Interviewer: How does a nanobody grip a site where small hydrophobic side chains lie among lysines and arginines?

Designer: It has to cover the greasy patches while accommodating the charges. The target is 50S ribosomal protein L17 from Candidatus Sungbacteria, and the site combines a helical face with a strand edge. Every structure and binding effect here is computed, not measured.

Interviewer: The target sequence is: MRHRKKGRKFGRERNIRRALMKSLAVSFFTKGRIETTEAKAKELRPFVERLISFGKNPTVAHRRIIAARVSPAITNAIIRMGEKMKSRNGGYTRVIKAGPRKSDSSQRAIIEAVE

The starting nanobody is: QVQLQESGGGLVQPGGSLRLSCAASGRTFSDVRMSWFRQAPGKEREFVAVAIFAYGQIFYADSVQGRFTVSRDDAKNTVYLQMNSLKPEDTAVYYCAINRDPYIDGEPDYWGQGTQVTVSS

Predicted starting complex, target first:
Amino acid sequence: MRHRKKGRKFGRERNIRRALMKSLAVSFFTKGRIETTEAKAKELRPFVERLISFGKNPTVAHRRIIAARVSPAITNAIIRMGEKMKSRNGGYTRVIKAGPRKSDSSQRAIIEAVE
Amino acid sequence: QVQLQESGGGLVQPGGSLRLSCAASGRTFSDVRMSWFRQAPGKEREFVAVAIFAYGQIFYADSVQGRFTVSRDDAKNTVYLQMNSLKPEDTAVYYCAINRDPYIDGEPDYWGQGTQVTVSS
């Protein structure tokens, strides 16, 4: 099937801008989950899992990395989640397919923290 | 029903400033995901900024970082986009939009009508 828009436009959905990525992470860390597109959830997952890893061992250096990558305002929320995950060695999140919404072209997913 | 109305657009010279307003009725901005978008002639709508006011978090597209600032006035139920150091590339119709649930990312639930910003000499 030919592209409805040029293939570069599909890449926009897969290339989350820094600001948009941060905003999705804020929502995720505030509630422990966010619903978005499947593509965005897959791109968000490594981003949030790396932050959780820093939160497991919250040295001064790690606190600075977290604050720089997302925001100082949610650094403590990230550290709290890291503390909950301290006994885990990876696998801090799951991505759950939620099916299409109003448009069949919009595949939805939920990314959430494991318990 | 939520309605959003942008205002404050106009013609400005390069290097100038404008402040856009987005007034809401039917809902407050306190627990929503609020975004600014813009669309230049012949181009697709592009992201400008997103705010999650309940957590004091505001993020900007790289192209406007350091020049544009989002703020709000709760008493007037209005959100602002302060645009400084304007460039011809900033010429577009600017839209405010909200998602009712800050934990669901996707197409905004409500859009304003847009306000034209033109940057030219």
């Amino acid at each position: 099937m030919r592209h409805r828009k040029k293939g570069r436009k599909f890449g926009r959905e897969r290339n989350i801008r820094r600001a948009l990525m941060k905003s999705l992470a804020v929502s995720f860390f505030t509630k422990g989950r966010i619903e978005t597109t499947e593509a965005k959830a897959k791109e968000l997952r490594p981003f949030v899992e790396r932050l959780i890893s820093f939160g497991k061992n919250p040295t001064v250096a790690h606190r600075r990395i977290i604050a720089a990558r997302v925001s100082p305002a949610i650094t403590n929320a990230i550290i709290r989640m890291g503390e909950k995950m301290k006994s885990r060695n990876g696998g801090y999140t799951r991505v759950i397919k939620a099916g299409p919404r109003k448009s069949d072209s919009s595949q939805r997913a939920i990314i959430e923290a494991v318990e | 029903q939520v309605q959003l109305q942008e205002s404050g657009g106009g013609l400005v010279q390069p290097g100038g400033s404008l402040r856009l307003s987005c007034a809401a009725s039917g809902r407050t901005f306190s627990d929503v995901r609020m975004s600014w978008f813009r669309q230049a002639p012949g181009k697709e709508r592009e992201f400008v900024a997103v705010a999650i006011f309940a957590y004091g978090q505001i993020f900007y597209a790289d192209s406007v970082q350091g020049r544009f600032t989002v703020s709000r006035d709760d008493a007037k139920n209005t959100v602002y986009l302060q645009m400084n150091s304007l460039k011809p590339e900033d010429t577009a119709v600017y839209y405010c939009a909200i998602n009712r649930d800050p934990y669901i990312d996707g197409e905004p639930d409500y859009w304003g009508q847009g306000t034209q910003v033109t940057v030219s000499s």

With each chain numbered sequentially, where do they meet?

Designer: The binder's CDR2 covers target helix residues A19, K22, S23 and V26. In CDR3, binder Y103 and D105 make backbone hydrogen bonds with target E35, and D105 forms a salt bridge with target K40.

Interviewer: What happens when the binder takes V50Q, Y55H, Y103W and D105F?

Designer: The mutant ranks far worse, with no reliable docking. Phenylalanine cannot reproduce D105's salt bridge or side-chain hydrogen bond to target T36, but any of these substitutions could contribute.

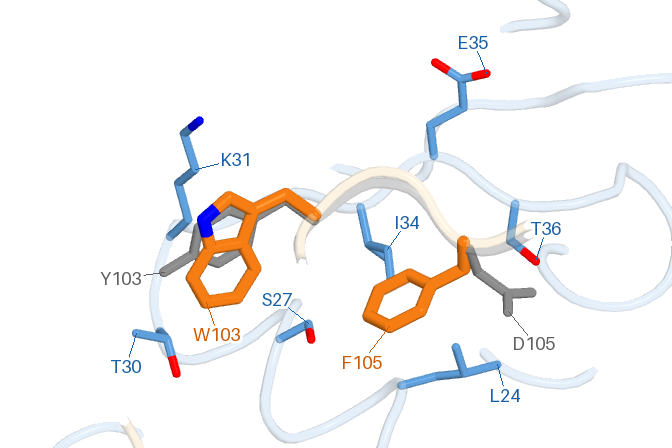
D105F and Y103W overlaid on the starting pose near target S27, E35 and T36, with old side chains gray, new ones orange and the target blue. Only one of the repeated predictions is pictured each time, with dashes for its possible hydrogen bonds; the text goes by what most predictions agree on, which may be fewer bonds.

Interviewer: And I52L with G106Y?

Designer: The modelled interface improves, making this the current lead. Binder L52 keeps isoleucine's contacts with target S23 and V26. Where glycine hardly reached the target, tyrosine lies against R101 and R108 and hydrogen-bonds to E35. That added coverage may help, though it isn't isolated.

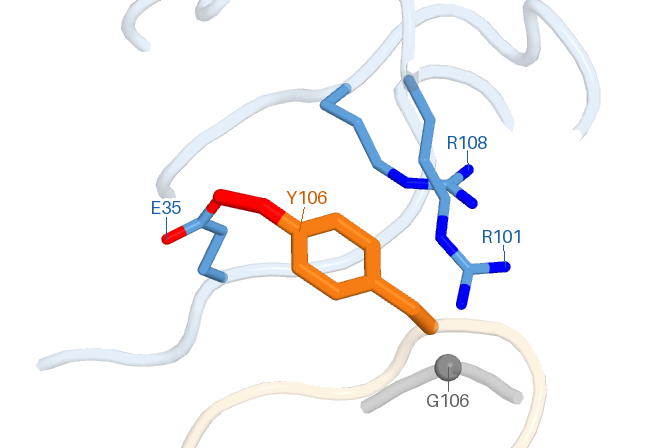
G106Y beside target E35, R101 and R108.

Interviewer: What about I58V and I104V?

Designer: The ranking is essentially unchanged, so the lead stays. Binder position 58 makes no lasting contact, and either residue at 104 only grazes the target strand.

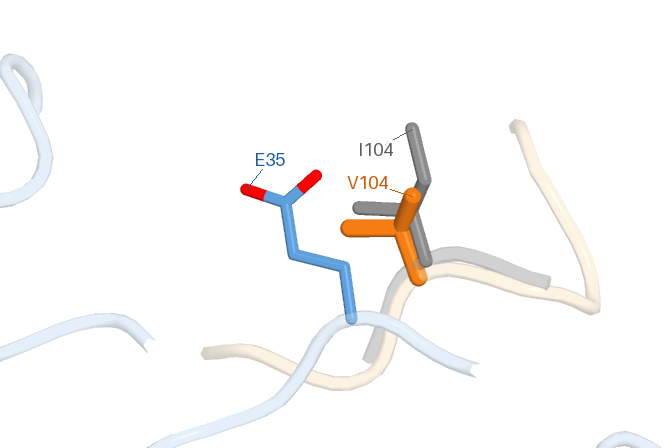
I104V beside target E35.

Interviewer: Suppose CDR3 takes I104R, D105E, Y106F and P108G.

Designer: It comes out far behind in the prediction and finds no convincing pose. Glutamate keeps the charge at binder 105 but may be too long, while glycine could loosen the loop. The causes can't be separated.

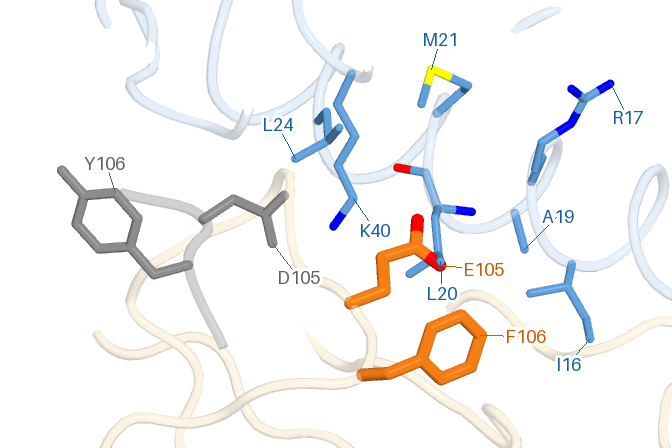
D105E and Y106F overlaid on the lead's pose, with target L20, L24 and K40.

Interviewer: How do Y103S and D105G fare?

Designer: They rank about level with the lead, which stays. Side-chain contacts go, including the salt bridge to target K40, but both backbone pairings with target E35 survive, and binder Y55 gains target S27 and K31. I infer that the backbone does much of the work here.

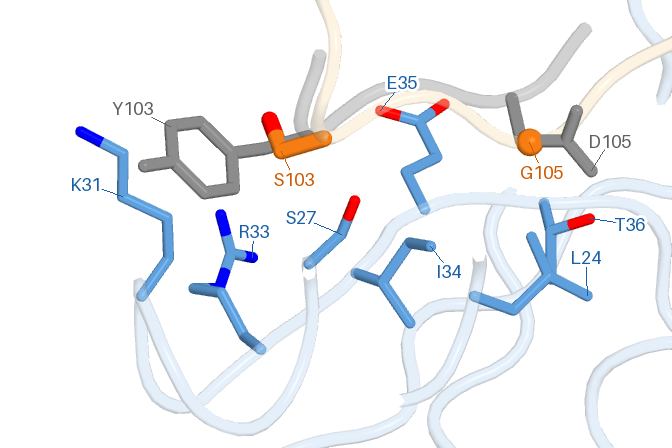
Y103S and D105G near target L24, S27, E35 and T36.

Interviewer: What of Q57A with I104V?

Designer: That mutant is predicted to bind better and becomes the current lead. Binder A57 still touches target V26 but loses glutamine's hydrogen bond to S71. Elsewhere, binder E46 gains a salt bridge with target R12. I104V made little difference earlier, which points tentatively to Q57A.

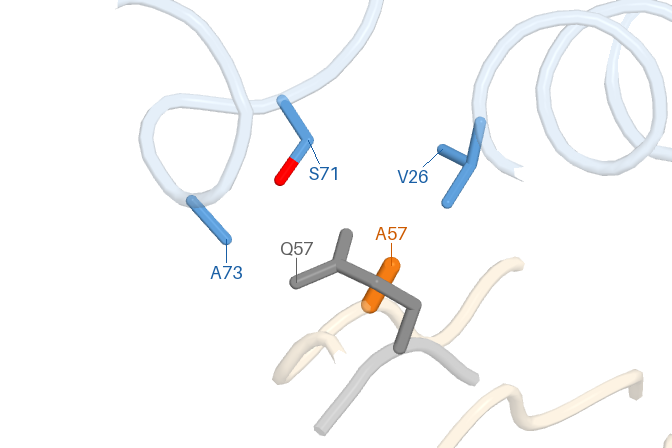
Q57A near target V26, S71 and A73.

Interviewer: And F59W with V104P?

Designer: The ranking is far worse, with no dependable complex. Binder F59 had covered the target helix from A19 to V26. Tryptophan might crowd it, or proline might distort the backbone between the strand-pairing residues 103 and 105.

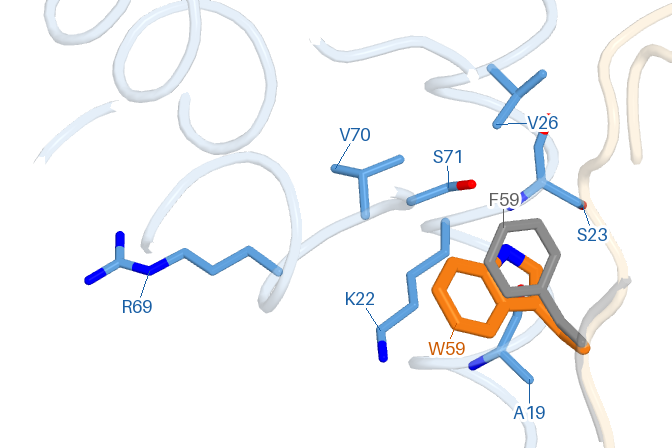
F59W overlaid on the lead's pose near target K22, V26 and V70.

Interviewer: What do A57E and Y106R do?

Designer: The prediction hardly moves, and the lead stands. Binder E57 restores the bond to target S71, while R106 gives up tyrosine's contacts and sits near the like charge of target R101. Gains and losses may cancel.

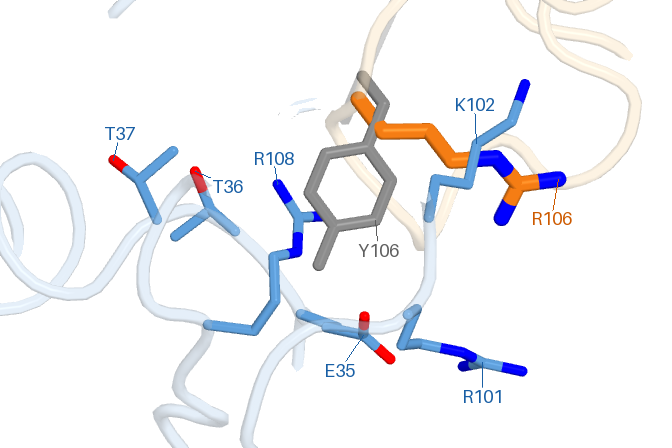
Y106R near target E35, R101 and R108.

Interviewer: Take V50M, Y55L, P102V and Y106Q.

Designer: This mutant comes out ahead in the prediction and is the new lead. The longer binder M50 trades target S23 for L20, a plausible hydrophobic match. Binder L55 still covers target V26 and T30, and V102 keeps its backbone bond to target S27. Binder Q106 only brushes the target's arginines, so tyrosine's contacts appear dispensable. No single substitution can claim the gain.

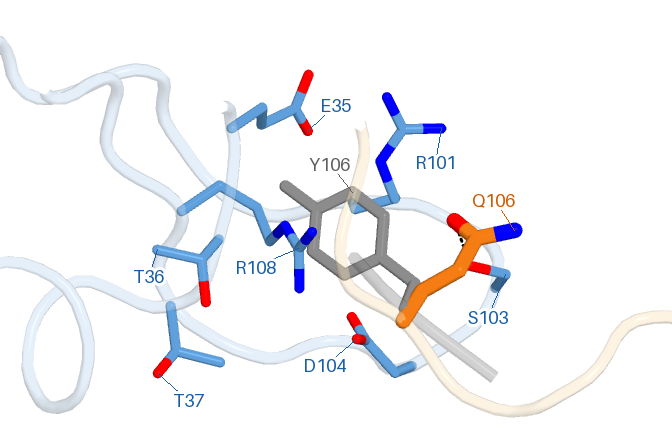
Y106Q near target E35, R101 and R108.

Interviewer: What about going back with L55Y and V104I?

Designer: It is predicted to bind worse, so both are dropped. Binder 55 still meets target V26 and T30, and 104 still meets target E35. The contacts don't explain the decline.

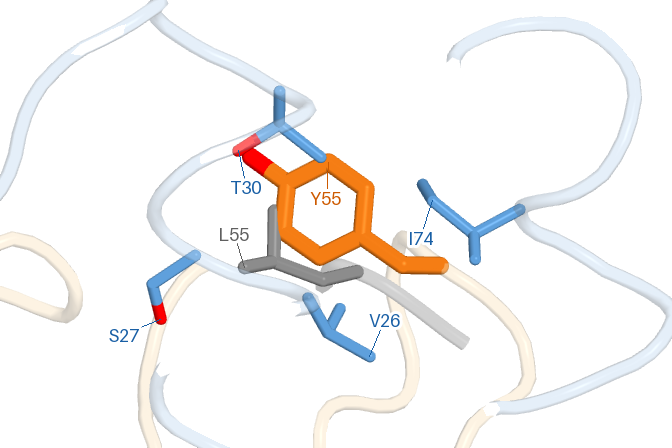
L55Y near target V26, S27 and T30.

Interviewer: And Y103N with D105Q?

Designer: It falls far behind in the prediction, without a credible pose. Serine and glycine were tolerated here, so losing the ring and charge seems insufficient explanation. Glutamine, like phenylalanine and glutamate, may be too large for binder 105, though none appears alone.

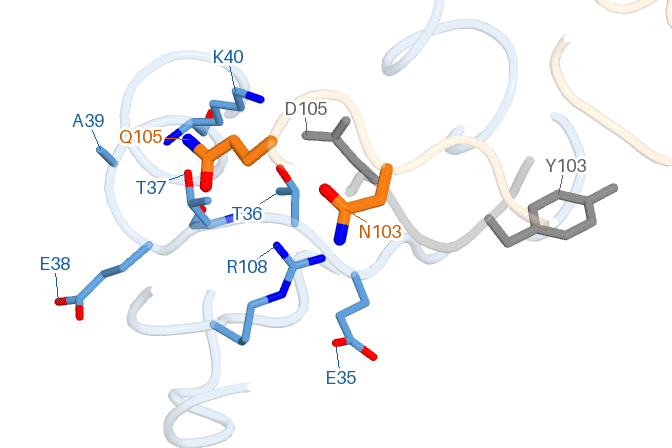
Y103N and D105Q overlaid on the lead's pose near target E35, T36 and K40.

Interviewer: How about A57G with F59W?

Designer: The mutant ranks better and takes over as the current lead. Binder W59 keeps phenylalanine's helix contacts, adds target V26 and hydrogen-bonds to the backbone of target V70, which phenylalanine's ring cannot do. Binder G57 leaves V26, and neighbouring G56 gains a backbone bond to target S71. Tryptophan's earlier setback may therefore reflect V104P, or a need for room at 57.

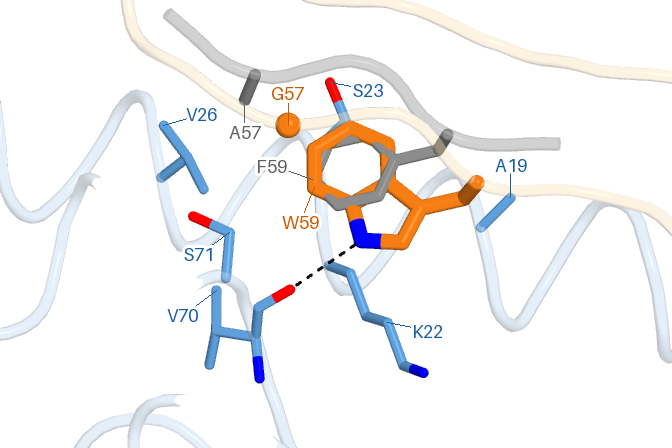
A57G and F59W near target V26, V70 and S71.

Interviewer: What follows from V102P and Q106G?

Designer: The modelled interface deteriorates, and the lead is kept. Binder 102 retains its backbone bond to target S27, and 106 skims target R101 either way, so the contacts offer no reason.

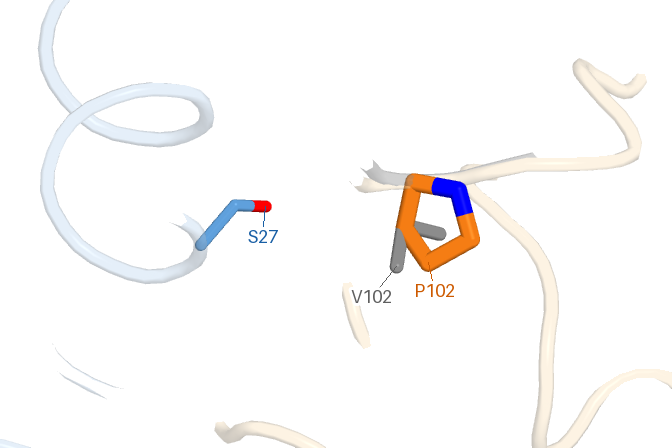
V102P beside target S27.

Interviewer: And M50A with Y103F?

Designer: Predicted binding is far worse. Alanine loses methionine's hold on target A19 and L20, and binder framework residues F37 and F47 lose contacts along that helix. Binder F103 keeps most of tyrosine's contacts, except target I34. I suspect a hollow at 50, but the pair isn't separated.

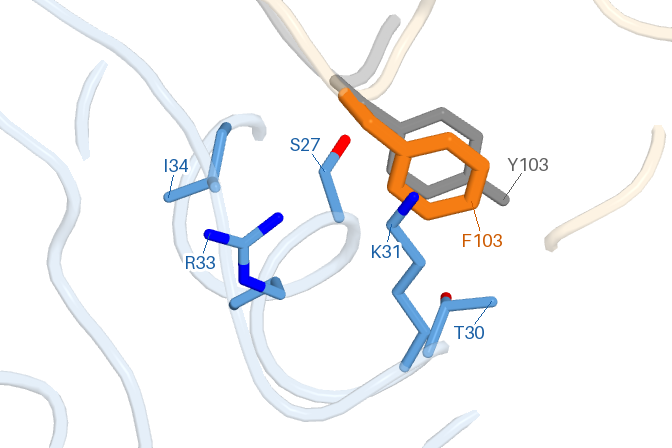
Y103F near target S27, T30, K31 and I34.

Interviewer: Consider R33I, L52N, W59F and Q106L.

Designer: That ranks far worse, with no trustworthy placement. Isoleucine cannot make binder R33's hydrogen bond to target S23, asparagine puts a polar group where leucine met target V26, and phenylalanine cannot bond to target V70. Any might matter.

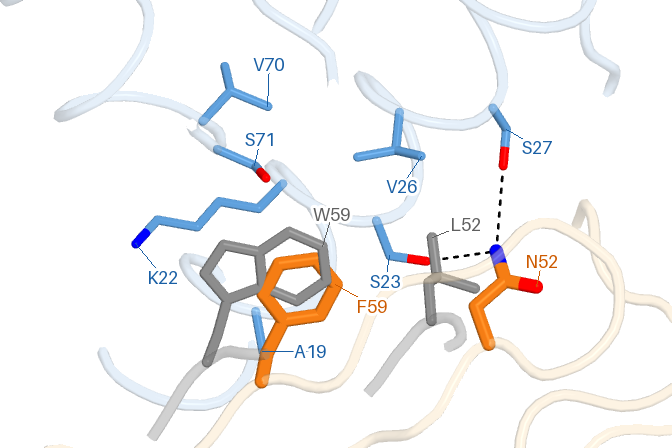
L52N and W59F overlaid on the lead's pose near target S23, V26 and V70.

Interviewer: What about M50V, L55Y, W59F and V104G?

Designer: The modelled interface deteriorates sharply and the pose moves. Binder 50 loses target A19 and L20, 55 loses V26 and S27, and 59 loses its V70 bond. Binder G104 scarcely meets the strand. Weaker helix coverage is a plausible cause.

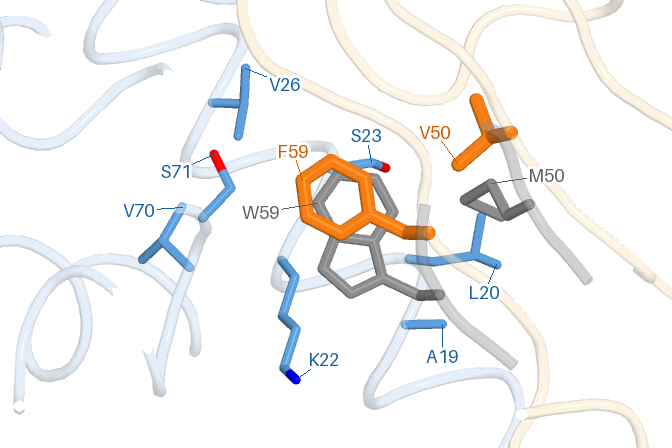
M50V and W59F near target A19, L20, V26 and V70.

Interviewer: And L52T with G56L?

Designer: It too is predicted to bind far worse, in a shifted pose. Binder T52 keeps leucine's partners, and L56 reaches target V26 and I74, but binder L55 loses target V26, S27 and T30. The added bulk may displace its neighbour.

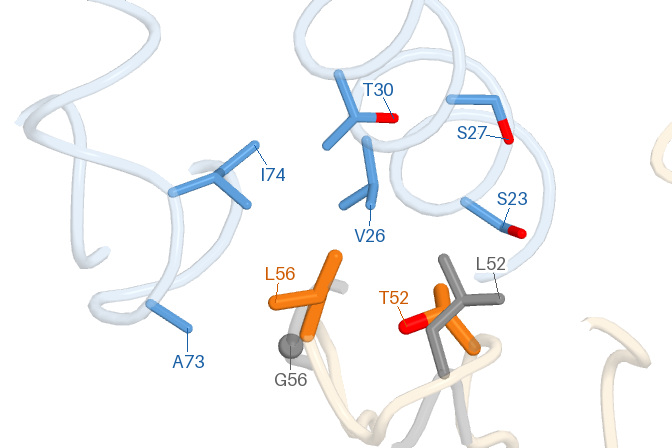
L52T and G56L near target S23, V26, T30 and I74.

Interviewer: Which design is best overall?

Designer: The lead that gained A57G and F59W, which ranks far better than the start and has a confidently predicted interface. It carries V50M, I52L, Y55L, Q57G, F59W, P102V, I104V and G106Q.

Its sequence is: QVQLQESGGGLVQPGGSLRLSCAASGRTFSDVRMSWFRQAPGKEREFVAMALFALGGIWYADSVQGRFTVSRDDAKNTVYLQMNSLKPEDTAVYYCAINRDVYVDQEPDYWGQGTQVTVSS

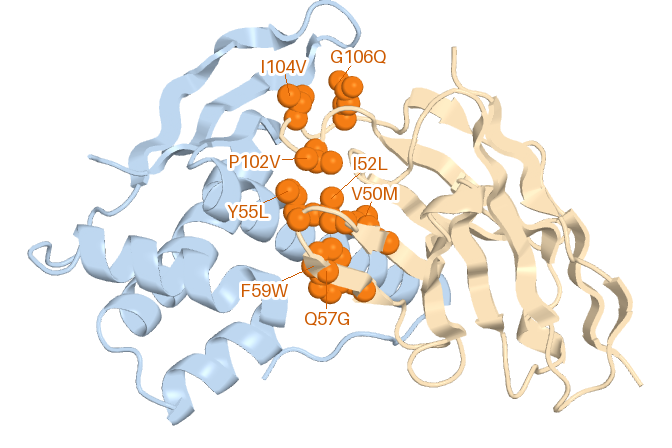
The whole final complex, with the target pale blue, the binder pale orange and side chains that differ from the start as orange spheres.

Interviewer: So what does this target want from a binder?

Designer: The predictions favor hydrophobic coverage of its helix: methionine at binder 50 against target A19 and L20, leucines at 52 and 55 around target V26, and tryptophan at 59, also bonding to target V70. They favor glycines at binder 56 and 57, beside target S71. Binder R33 bonds to target S23, while binder E46 and D62 pair with target R12 and R18.

At the strand, they favor preserving the backbone pairing of binder 103 and 105 with target E35. Tyrosine and aspartate serve there, although serine and glycine together were tolerated. They disfavor mutants with larger residues at binder 105, proline at 104, bulk at 56, polar residues at 52, or a shortened 50 once methionine is in place. These substitutions all came in combinations, so each preference remains an inference.